Designing a minibinder against the tail terminator

Target, the tail terminator: MPRLNVMGELREILESALGGVPVRVDLPGERPGTVVVVRRCGGARQDALVDSPQVEVLMWAPTEAEAEGLAERVGDAMSRLPFTRGFCACEELEMRTDYDYVARSPRWYALYRLKTFQPKEG

Starting binder: SVNLDDPDKLMIDIFGDGDESNEEDLKKLMDKVSDKIKKEYADALKKKDYKKISKIHLEFFDIAEENNLSLEQLAELAQKAKPKIENIIKNAQ

Predicted complex (target, then binder):
């Protein structure tokens, strides 16, 4: 319920901030050379309107320099997340290189802990 | 205008919404938040350090949870505070 909306909204926020870089919640079959994948990997579910998702961000690009630059842009966008509707806080737990040997592609990995809020309906 | 050199007043200016119920919980939270954290938050706003601002927001939620304060009320205050925080960052020198 709120968990699916959170990841969809995160995808849209990042895609808007990254301008022209596809952001997905699953890896497509025909992967673009530059793509970001976001997925929930943990976090306690709250019974109230507040959620604490833990989110992984995977960032592919054709060169290591481009992947590092993409990771910097993702980090900046995530740091501004508390100023968007429904997101209250964001802590970057990890940001590191994570080369994809299967795809033979530069890739970076980031891990975030979030607080999200869904107001009650009327 | 807000005063970044007065962290206690700054917290009330940013997060206070005029609703006594919400502001009572805000006061309880701020009594549990150390002066060091309040000063770090004011400094992060001055420096436009978005990563630090966002991390300290999470610390506020952690402190609230540790002290059995309403996370829902804190989240509501945080949502209402967004334009004030953005304006403070924009005007910091």

All structures and binding outcomes here are predictions from computer models, not measurements.

Trial 1. Problem: What is the verdict on D25F/L77M? Solution: Neutral, by prediction. Binder positions 25, in helix 2, and 77, in helix 5, make no lasting contact with the target before or after. Elsewhere, binder I89 reaches target F83, while binder Q79 loses its hydrogen bonds to the backbone of target G86 and F87. The starting binder remains the parent sequence, the best design so far and the basis for the next trial.

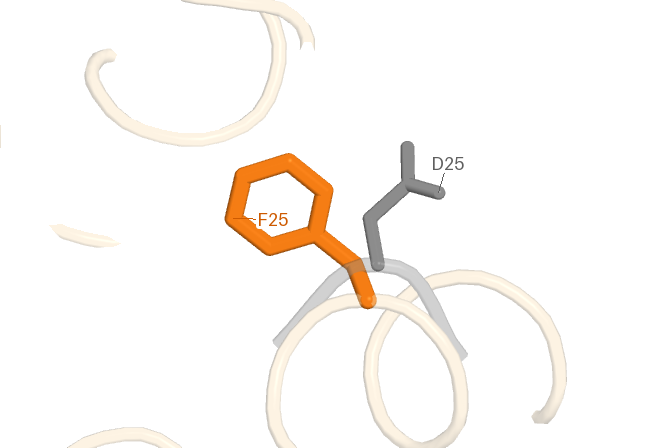
D25F, with no target residue near enough to draw; close-ups show old side chains in gray, new ones in orange and target residues in blue. In every panel, a dashed line is a polar contact in that particular model; the text counts only contacts that most of the models share.

Trial 2. Problem: Does E65P/E72M/E76Y leave binding intact? Solution: No, it is predicted to impair binding severely. In the parent sequence, E65 in helix 4 and E72 in helix 5 form salt bridges with target K115 and K120, and E76 rests against target F117. The variant cannot be placed reliably on the target. Removing both charge pairs may contribute, as may putting proline into a helix.

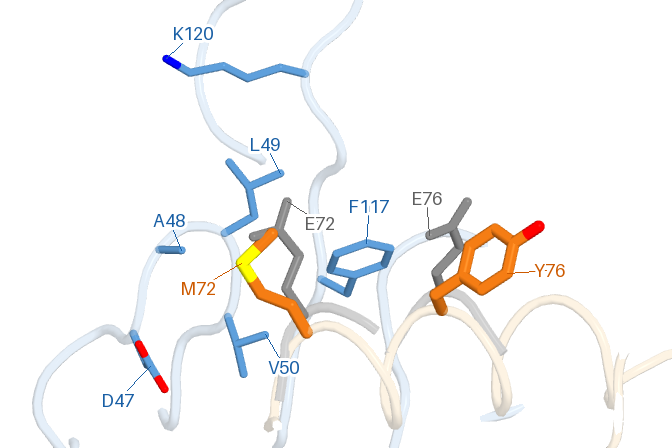
E72M and E76Y with target L49, V50, F117 and K120.

Trial 3. Problem: Would Y50R/L58F/Q79K likely compromise the binder's hold on the target? Solution: Yes, the modelled hold is far weaker. In binder helix 4, Y50 lies against target S79, R80 and F83, and L58 against target A89, E91, R113 and K115. Binder Q79 hydrogen-bonds to the target's backbone. No dependable complex emerges, so the cause is uncertain, but arginine could repel target R80 and a rigid ring may fit poorly at 58.

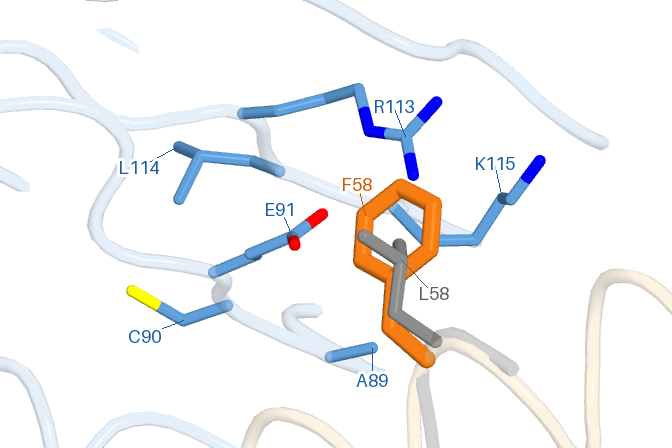
L58F with target A89, E91, R113 and K115.

Trial 4. Problem: Does I53W/S54Y favour binding or disfavour it? Solution: It strongly disfavours it in the prediction. In binder helix 4, I53 only grazes target F83, while S54 sits against target P82 and hydrogen-bonds to the backbone of target C90. The variant has no trustworthy bound arrangement. Two large rings plausibly crowd a spot where serine approaches the target's main chain.

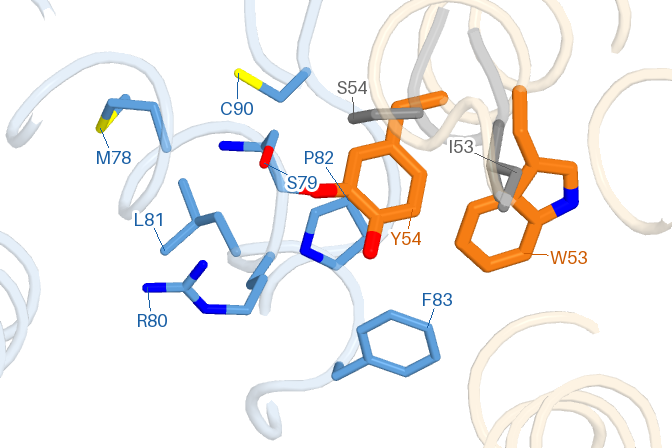
I53W and S54Y with target S79, P82, F83 and C90.

Trial 5. Problem: Would Q79M/E86R be considered an affinity-maturing change? Solution: No, it erodes predicted affinity. In binder helix 5, M79 touches target G86, C88 and F117 but cannot make glutamine's hydrogen bonds to the backbone of target G86 and F87. Binder R86 trades packing on target F83 for a hydrogen bond to its backbone, and binder K82 gains one to the backbone of target R85. Losing the polar group at 79 may matter, though those bonds also vanish harmlessly in trial 1.

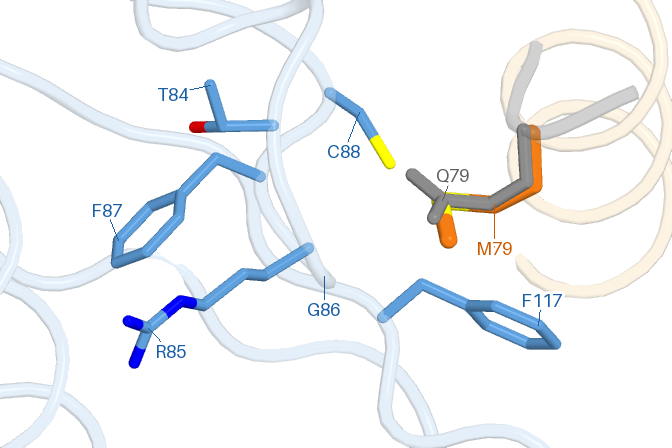
Q79M with target G86, F87, C88 and F117.

Trial 6. Problem: How does K55V/F61M/E65K rate as a modification to binding? Solution: Very harmful, the model suggests. Along binder helix 4, K55 touches target E91, F61 covers target C88 and K115, and E65 pairs with that same lysine. The variant's position on the target is unresolved. Reversing the charge at 65 could turn attraction into repulsion, but the three replacements cannot be separated.

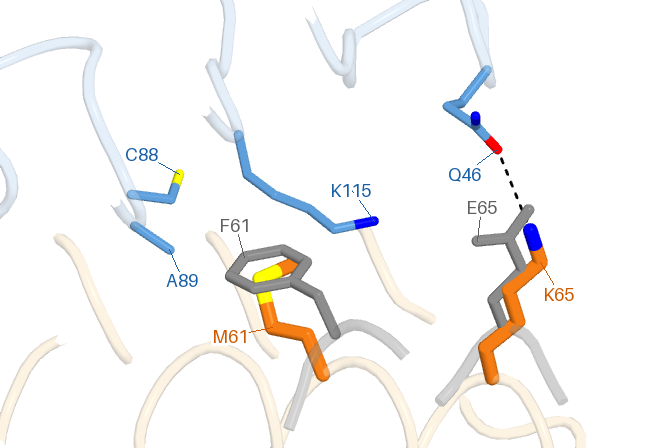
F61M and E65K with target C88, A89 and K115.

Trial 7. Problem: What is the verdict on E72Y/A75W? Solution: Strongly detrimental, by prediction. In binder helix 5, E72 touches target L49 and pairs with target K120, and A75 lies against target F117. No reliable complex is obtained. Tyrosine gives up the charge, and tryptophan may be too large for the space alanine fills.

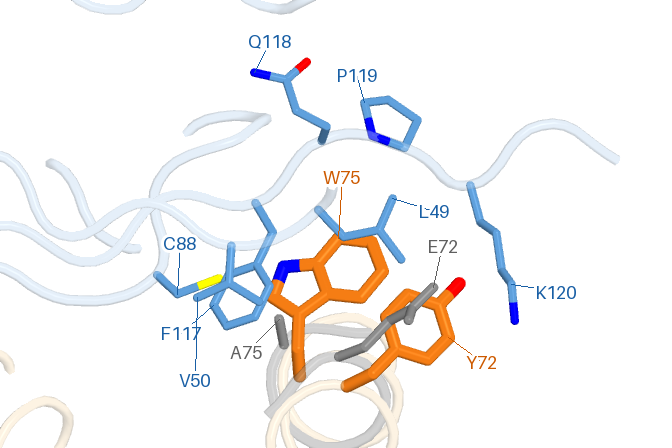
E72Y and A75W with target L49, F117 and K120.

Trial 8. Problem: Does L58I/F61Y/E86V leave binding intact? Solution: No, predicted binding falls sharply. Binder I58 keeps target A89 and E91 but no longer reaches target R113 and K115. Binder Y61 adds target A89 to its contacts, and binder V86 still touches target F83. Elsewhere, binder S54 leaves target P82 and binder Q79 loses its backbone bonds. Isoleucine branches close to the main chain, which may cost it the reach useful at 58.

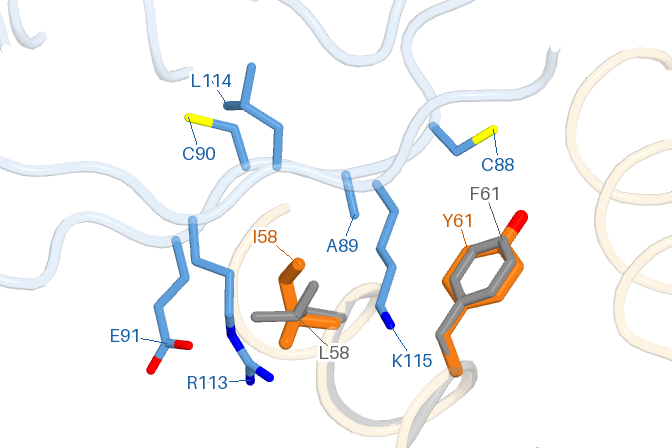
L58I and F61Y with target C88, A89, E91, R113 and K115.

Trial 9. Problem: Would Y50Q/K51S likely compromise the binder's hold? Solution: Yes, the computed hold loosens greatly. Both helix 4 residues of the parent sequence touch target S79, and Y50 also spans target R80 and F83. The variant finds no convincing placement. Smaller polar side chains probably cover this target helix less well.

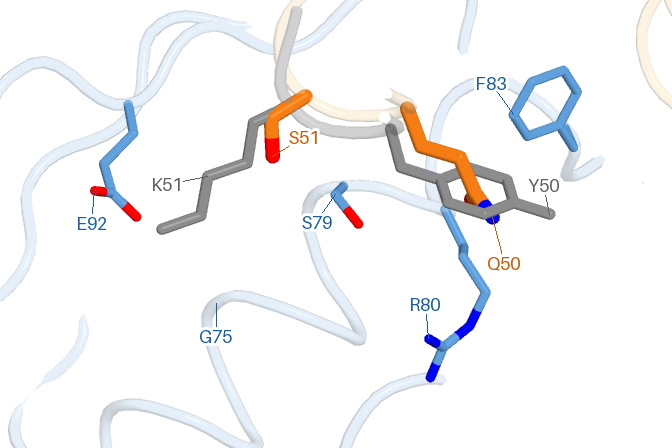
Y50Q and K51S with target S79, R80 and F83.

Trial 10. Problem: Does Q79E/I85L favour binding or disfavour it? Solution: It favours predicted binding, and the variant becomes the parent sequence. Binder E79 keeps the backbone bond to target G86 and now lies against target R85, giving up target F87 and F117. Binder L85, also in helix 5, touches target F83 as isoleucine does. Binder S54 gains target S79 and binder I89 gains target F83, while binder K82 stops packing on target P82. An acid may suit the nearby arginine, but no salt bridge appears, and neither replacement can claim the gain alone.

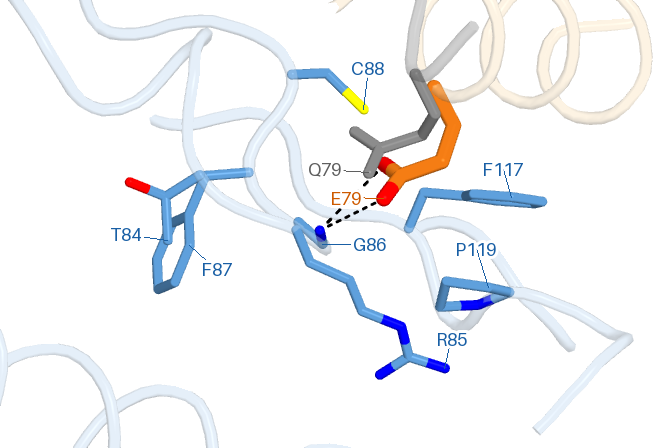
Q79E with target R85, G86, F87 and F117.

Trial 11. Problem: Would Y50L/L85M/E86F be considered an affinity-maturing change? Solution: No, predicted affinity drops steeply. Binder L50 keeps target S79 and F83 but misses target R80. Binder M85 stays on target F83, which binder F86 hardly reaches, and binder S54 loses target S79. Together with trials 3 and 9, this suggests that tyrosine's broad ring matters at 50, although it is never replaced alone.

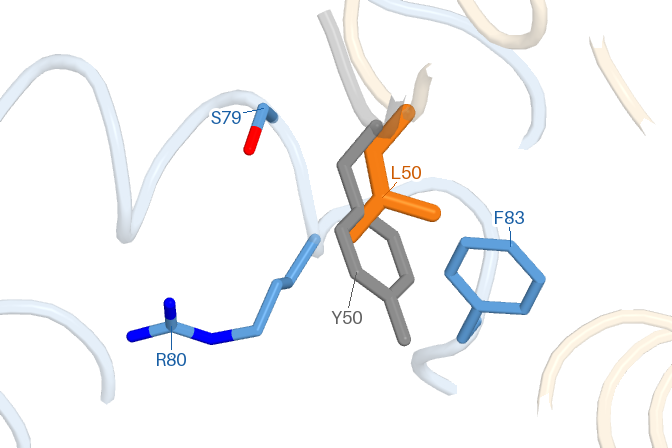
Y50L with target S79, R80 and F83.

Trial 12. Problem: How does H57T/L71H rate as a modification to binding? Solution: Very harmful, according to the prediction. T57 in binder helix 4 still touches target A89, and H71 in helix 5 still touches target V50. The shifts lie elsewhere: binder F61 and A78 gain target F117, while binder Y50, E76 and E79 lose target F83, F117 and R85, respectively. Polar histidine may suit the target's valine less well than leucine does, but the direct contacts explain little.

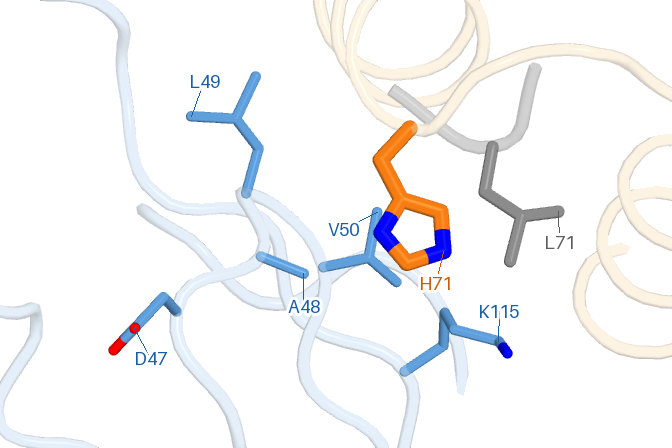
L71H with target L49, V50 and K115.

Trial 13. Problem: What is the verdict on L71F/E72L? Solution: Strongly detrimental to predicted binding. Binder F71 extends from target V50 to C88 and K115, while binder F61 loses that lysine. Binder L72 keeps target L49 and gains F117 but forfeits the salt bridge with target K120. New contacts elsewhere, including a salt bridge from binder K51 to target E92, do not rescue the variant. The ring at 71 may displace its neighbour, and the lost charge may add to the cost.

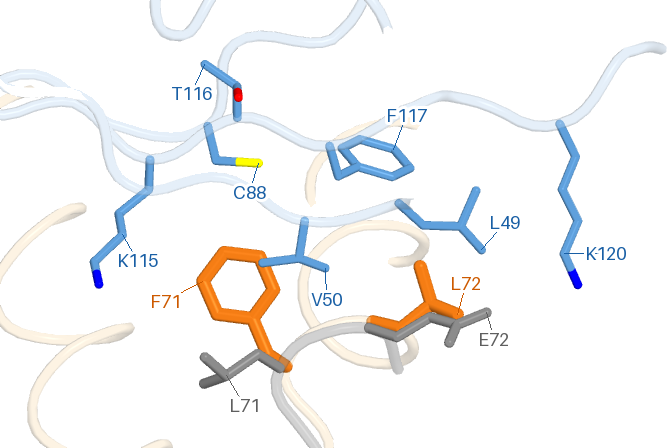
L71F and E72L with target L49, V50, K115, F117 and K120.

Trial 14. Problem: Does L10V/L58M leave binding intact? Solution: Yes, and it improves predicted binding, so both replacements enter the parent sequence. Binder position 10, in helix 1, stays clear of the target. Binder M58 keeps all of leucine's partners and adds target L114. Binder K51 pairs with target E92, binder H57 hydrogen-bonds to the backbone of target C88, and binder K82 packs against target R85. Flexible, unbranched methionine may follow the target's strands better than leucine, isoleucine or phenylalanine, though L10V could contribute indirectly.

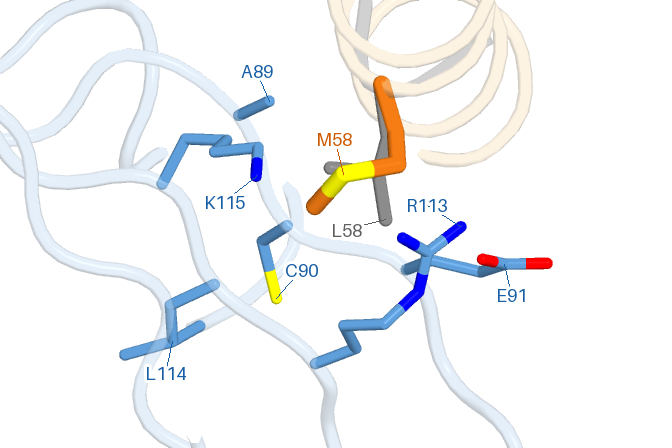
L58M with target A89, E91, R113, L114 and K115.

Trial 15. Problem: Would K51H/F61E/E76H likely compromise the binder's hold? Solution: Unlikely; the modelled hold stays about the same, and the parent sequence is kept. Binder H51 trades the salt bridge with target E92 for contact with target G75 and S79 and a hydrogen bond to target D76. Binder E61 keeps target K115 but loses C88, and binder H76 stays on target F117. Binder I53, H57 and M58 gain packing, while binder H57 loses its backbone bond, E72 its salt bridge and E86 its contact with target F83. Gains and losses may simply cancel.

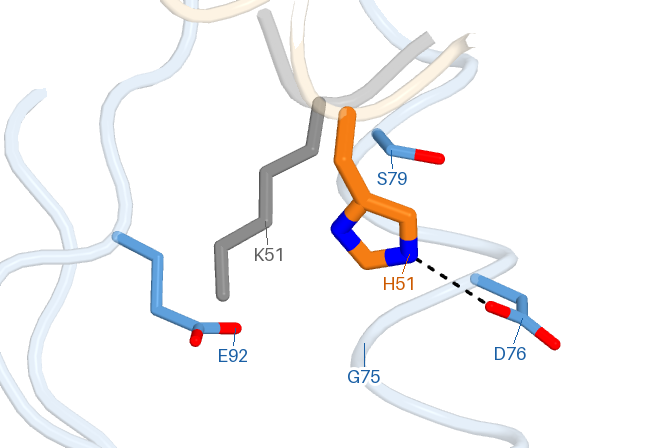
K51H with target G75, D76, S79 and E92.

Trial 16. Problem: Does D62Y/L71Q favour binding or disfavour it? Solution: It heavily disfavours predicted binding. Y62, in binder helix 4, reduces a salt bridge with target R113 to a hydrogen bond. Binder Q71 leaves target Q46 but packs against target L49 and V50 and bonds to their backbone. Binder A75 loses target F117 as binder A78 gains it, and binder K51 and E72 lose their salt bridges. Trial 15 tolerates the loss of those two bridges, so suspicion falls more on the missing acid at 62 or leucine at 71.

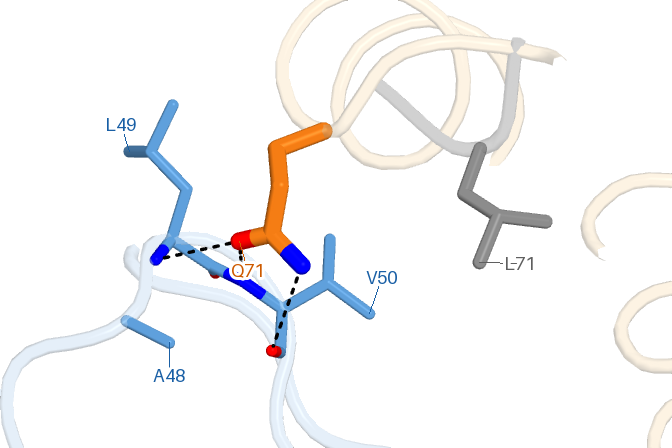
L71Q with target A48, L49 and V50, with the old binder laid onto the new pose.

Trial 17. Problem: Would A75E/E79Q be considered an affinity-maturing change? Solution: No, it greatly erodes computed affinity. Binder E75 touches target C88 instead of F117, whereas binder Q79 keeps all of glutamate's contacts. Among other shifts, binder K82 loses its bond to the backbone of target T84 and its packing on target R85. The likelier cause is a longer, charged side chain where alanine meets an aromatic ring.

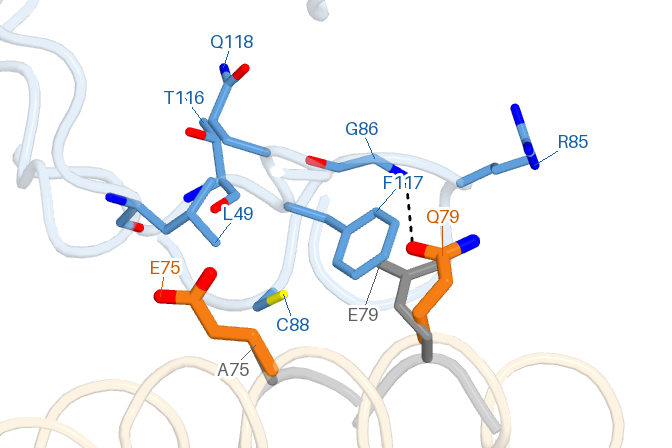
A75E and E79Q with target R85, G86, C88 and F117.

Trial 18. Problem: How does E24K/I88V/I89V rate as a modification to binding? Solution: Beneficial, by prediction, and all three join the parent sequence. Binder positions 24, in helix 2, and 88, in helix 5, make no lasting target contact in either form. Binder V89 touches target F83 as isoleucine does, and binder E79 additionally reaches target P119. These small changes do not clearly account for the gain.

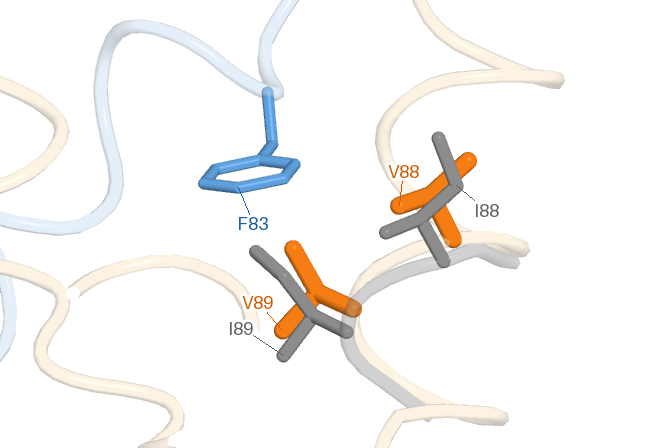
I88V and I89V with target F83.

Trial 19. Problem: What is the verdict on E79Q/L85M? Solution: Neutral in the prediction, so the parent sequence stands. Binder Q79 keeps target F117 and the backbone bond to target G86 but loses target R85 and P119. Binder M85 stays on target F83, and binder K51 gains target G75 and S79. The charge at 79 thus seems dispensable. Tolerance of this pair also points toward A75E in trial 17, and toward Y50L or E86F in trial 11, although the parent sequences differ.

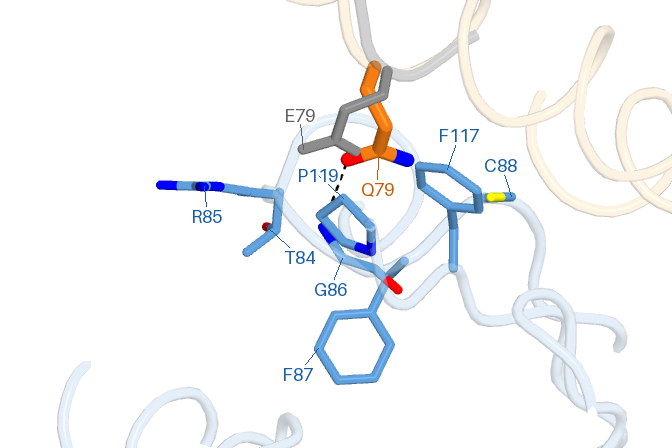
E79Q with target R85, G86, F117 and P119.

The best design overall comes from trial 18 and carries L10V/E24K/L58M/Q79E/I85L/I88V/I89V. It is predicted to bind far better than the starting binder, with a confidently modelled interface.

Final binder: SVNLDDPDKVMIDIFGDGDESNEKDLKKLMDKVSDKIKKEYADALKKKDYKKISKIHMEFFDIAEENNLSLEQLAELAEKAKPKLENVVKNAQ

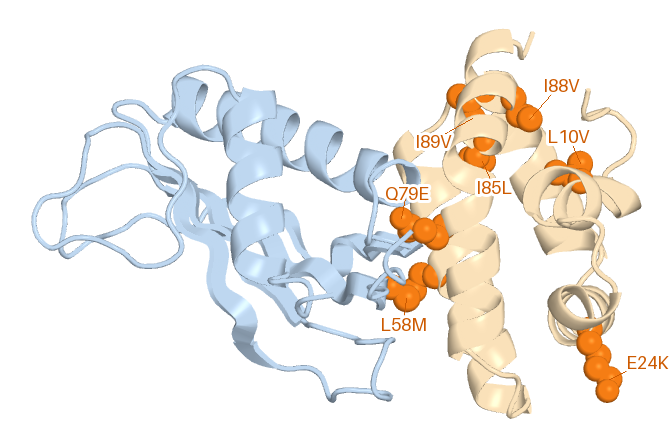
The final complex, with the target in pale blue, the binder in pale orange and side chains that differ from the start as orange spheres.

What does this target want from a binder? The predictions favour an interface carried by helices 4 and 5, although grouped replacements make each positional preference an inference. In binder helix 4, they favour tyrosine at 50 across target S79, R80 and F83, small serine at 54 and histidine at 57 bonding to the target's backbone, and flexible methionine at 58 over the strands. Acids at binder 62 and 65 meet target R113 and K115.

In binder helix 5, they favour leucine at 71 against target V50, glutamate at 72 near target K120, and alanine at 75 against target F117. Binder 79 suits glutamate or glutamine, either of which can bond to the backbone of target G86. Binder K82, never replaced, bonds to the backbone of target P82, T84 and F87, while aliphatic side chains at binder 85 and 89 cover target F83. Binder positions 51, 61 and 76 allow some variation.

The predictions argue against bulk at binder 54 and 75, rings or early branching at 58, polar or aromatic residues at 71, and giving up Y50 or the acids facing the target's basic side chains.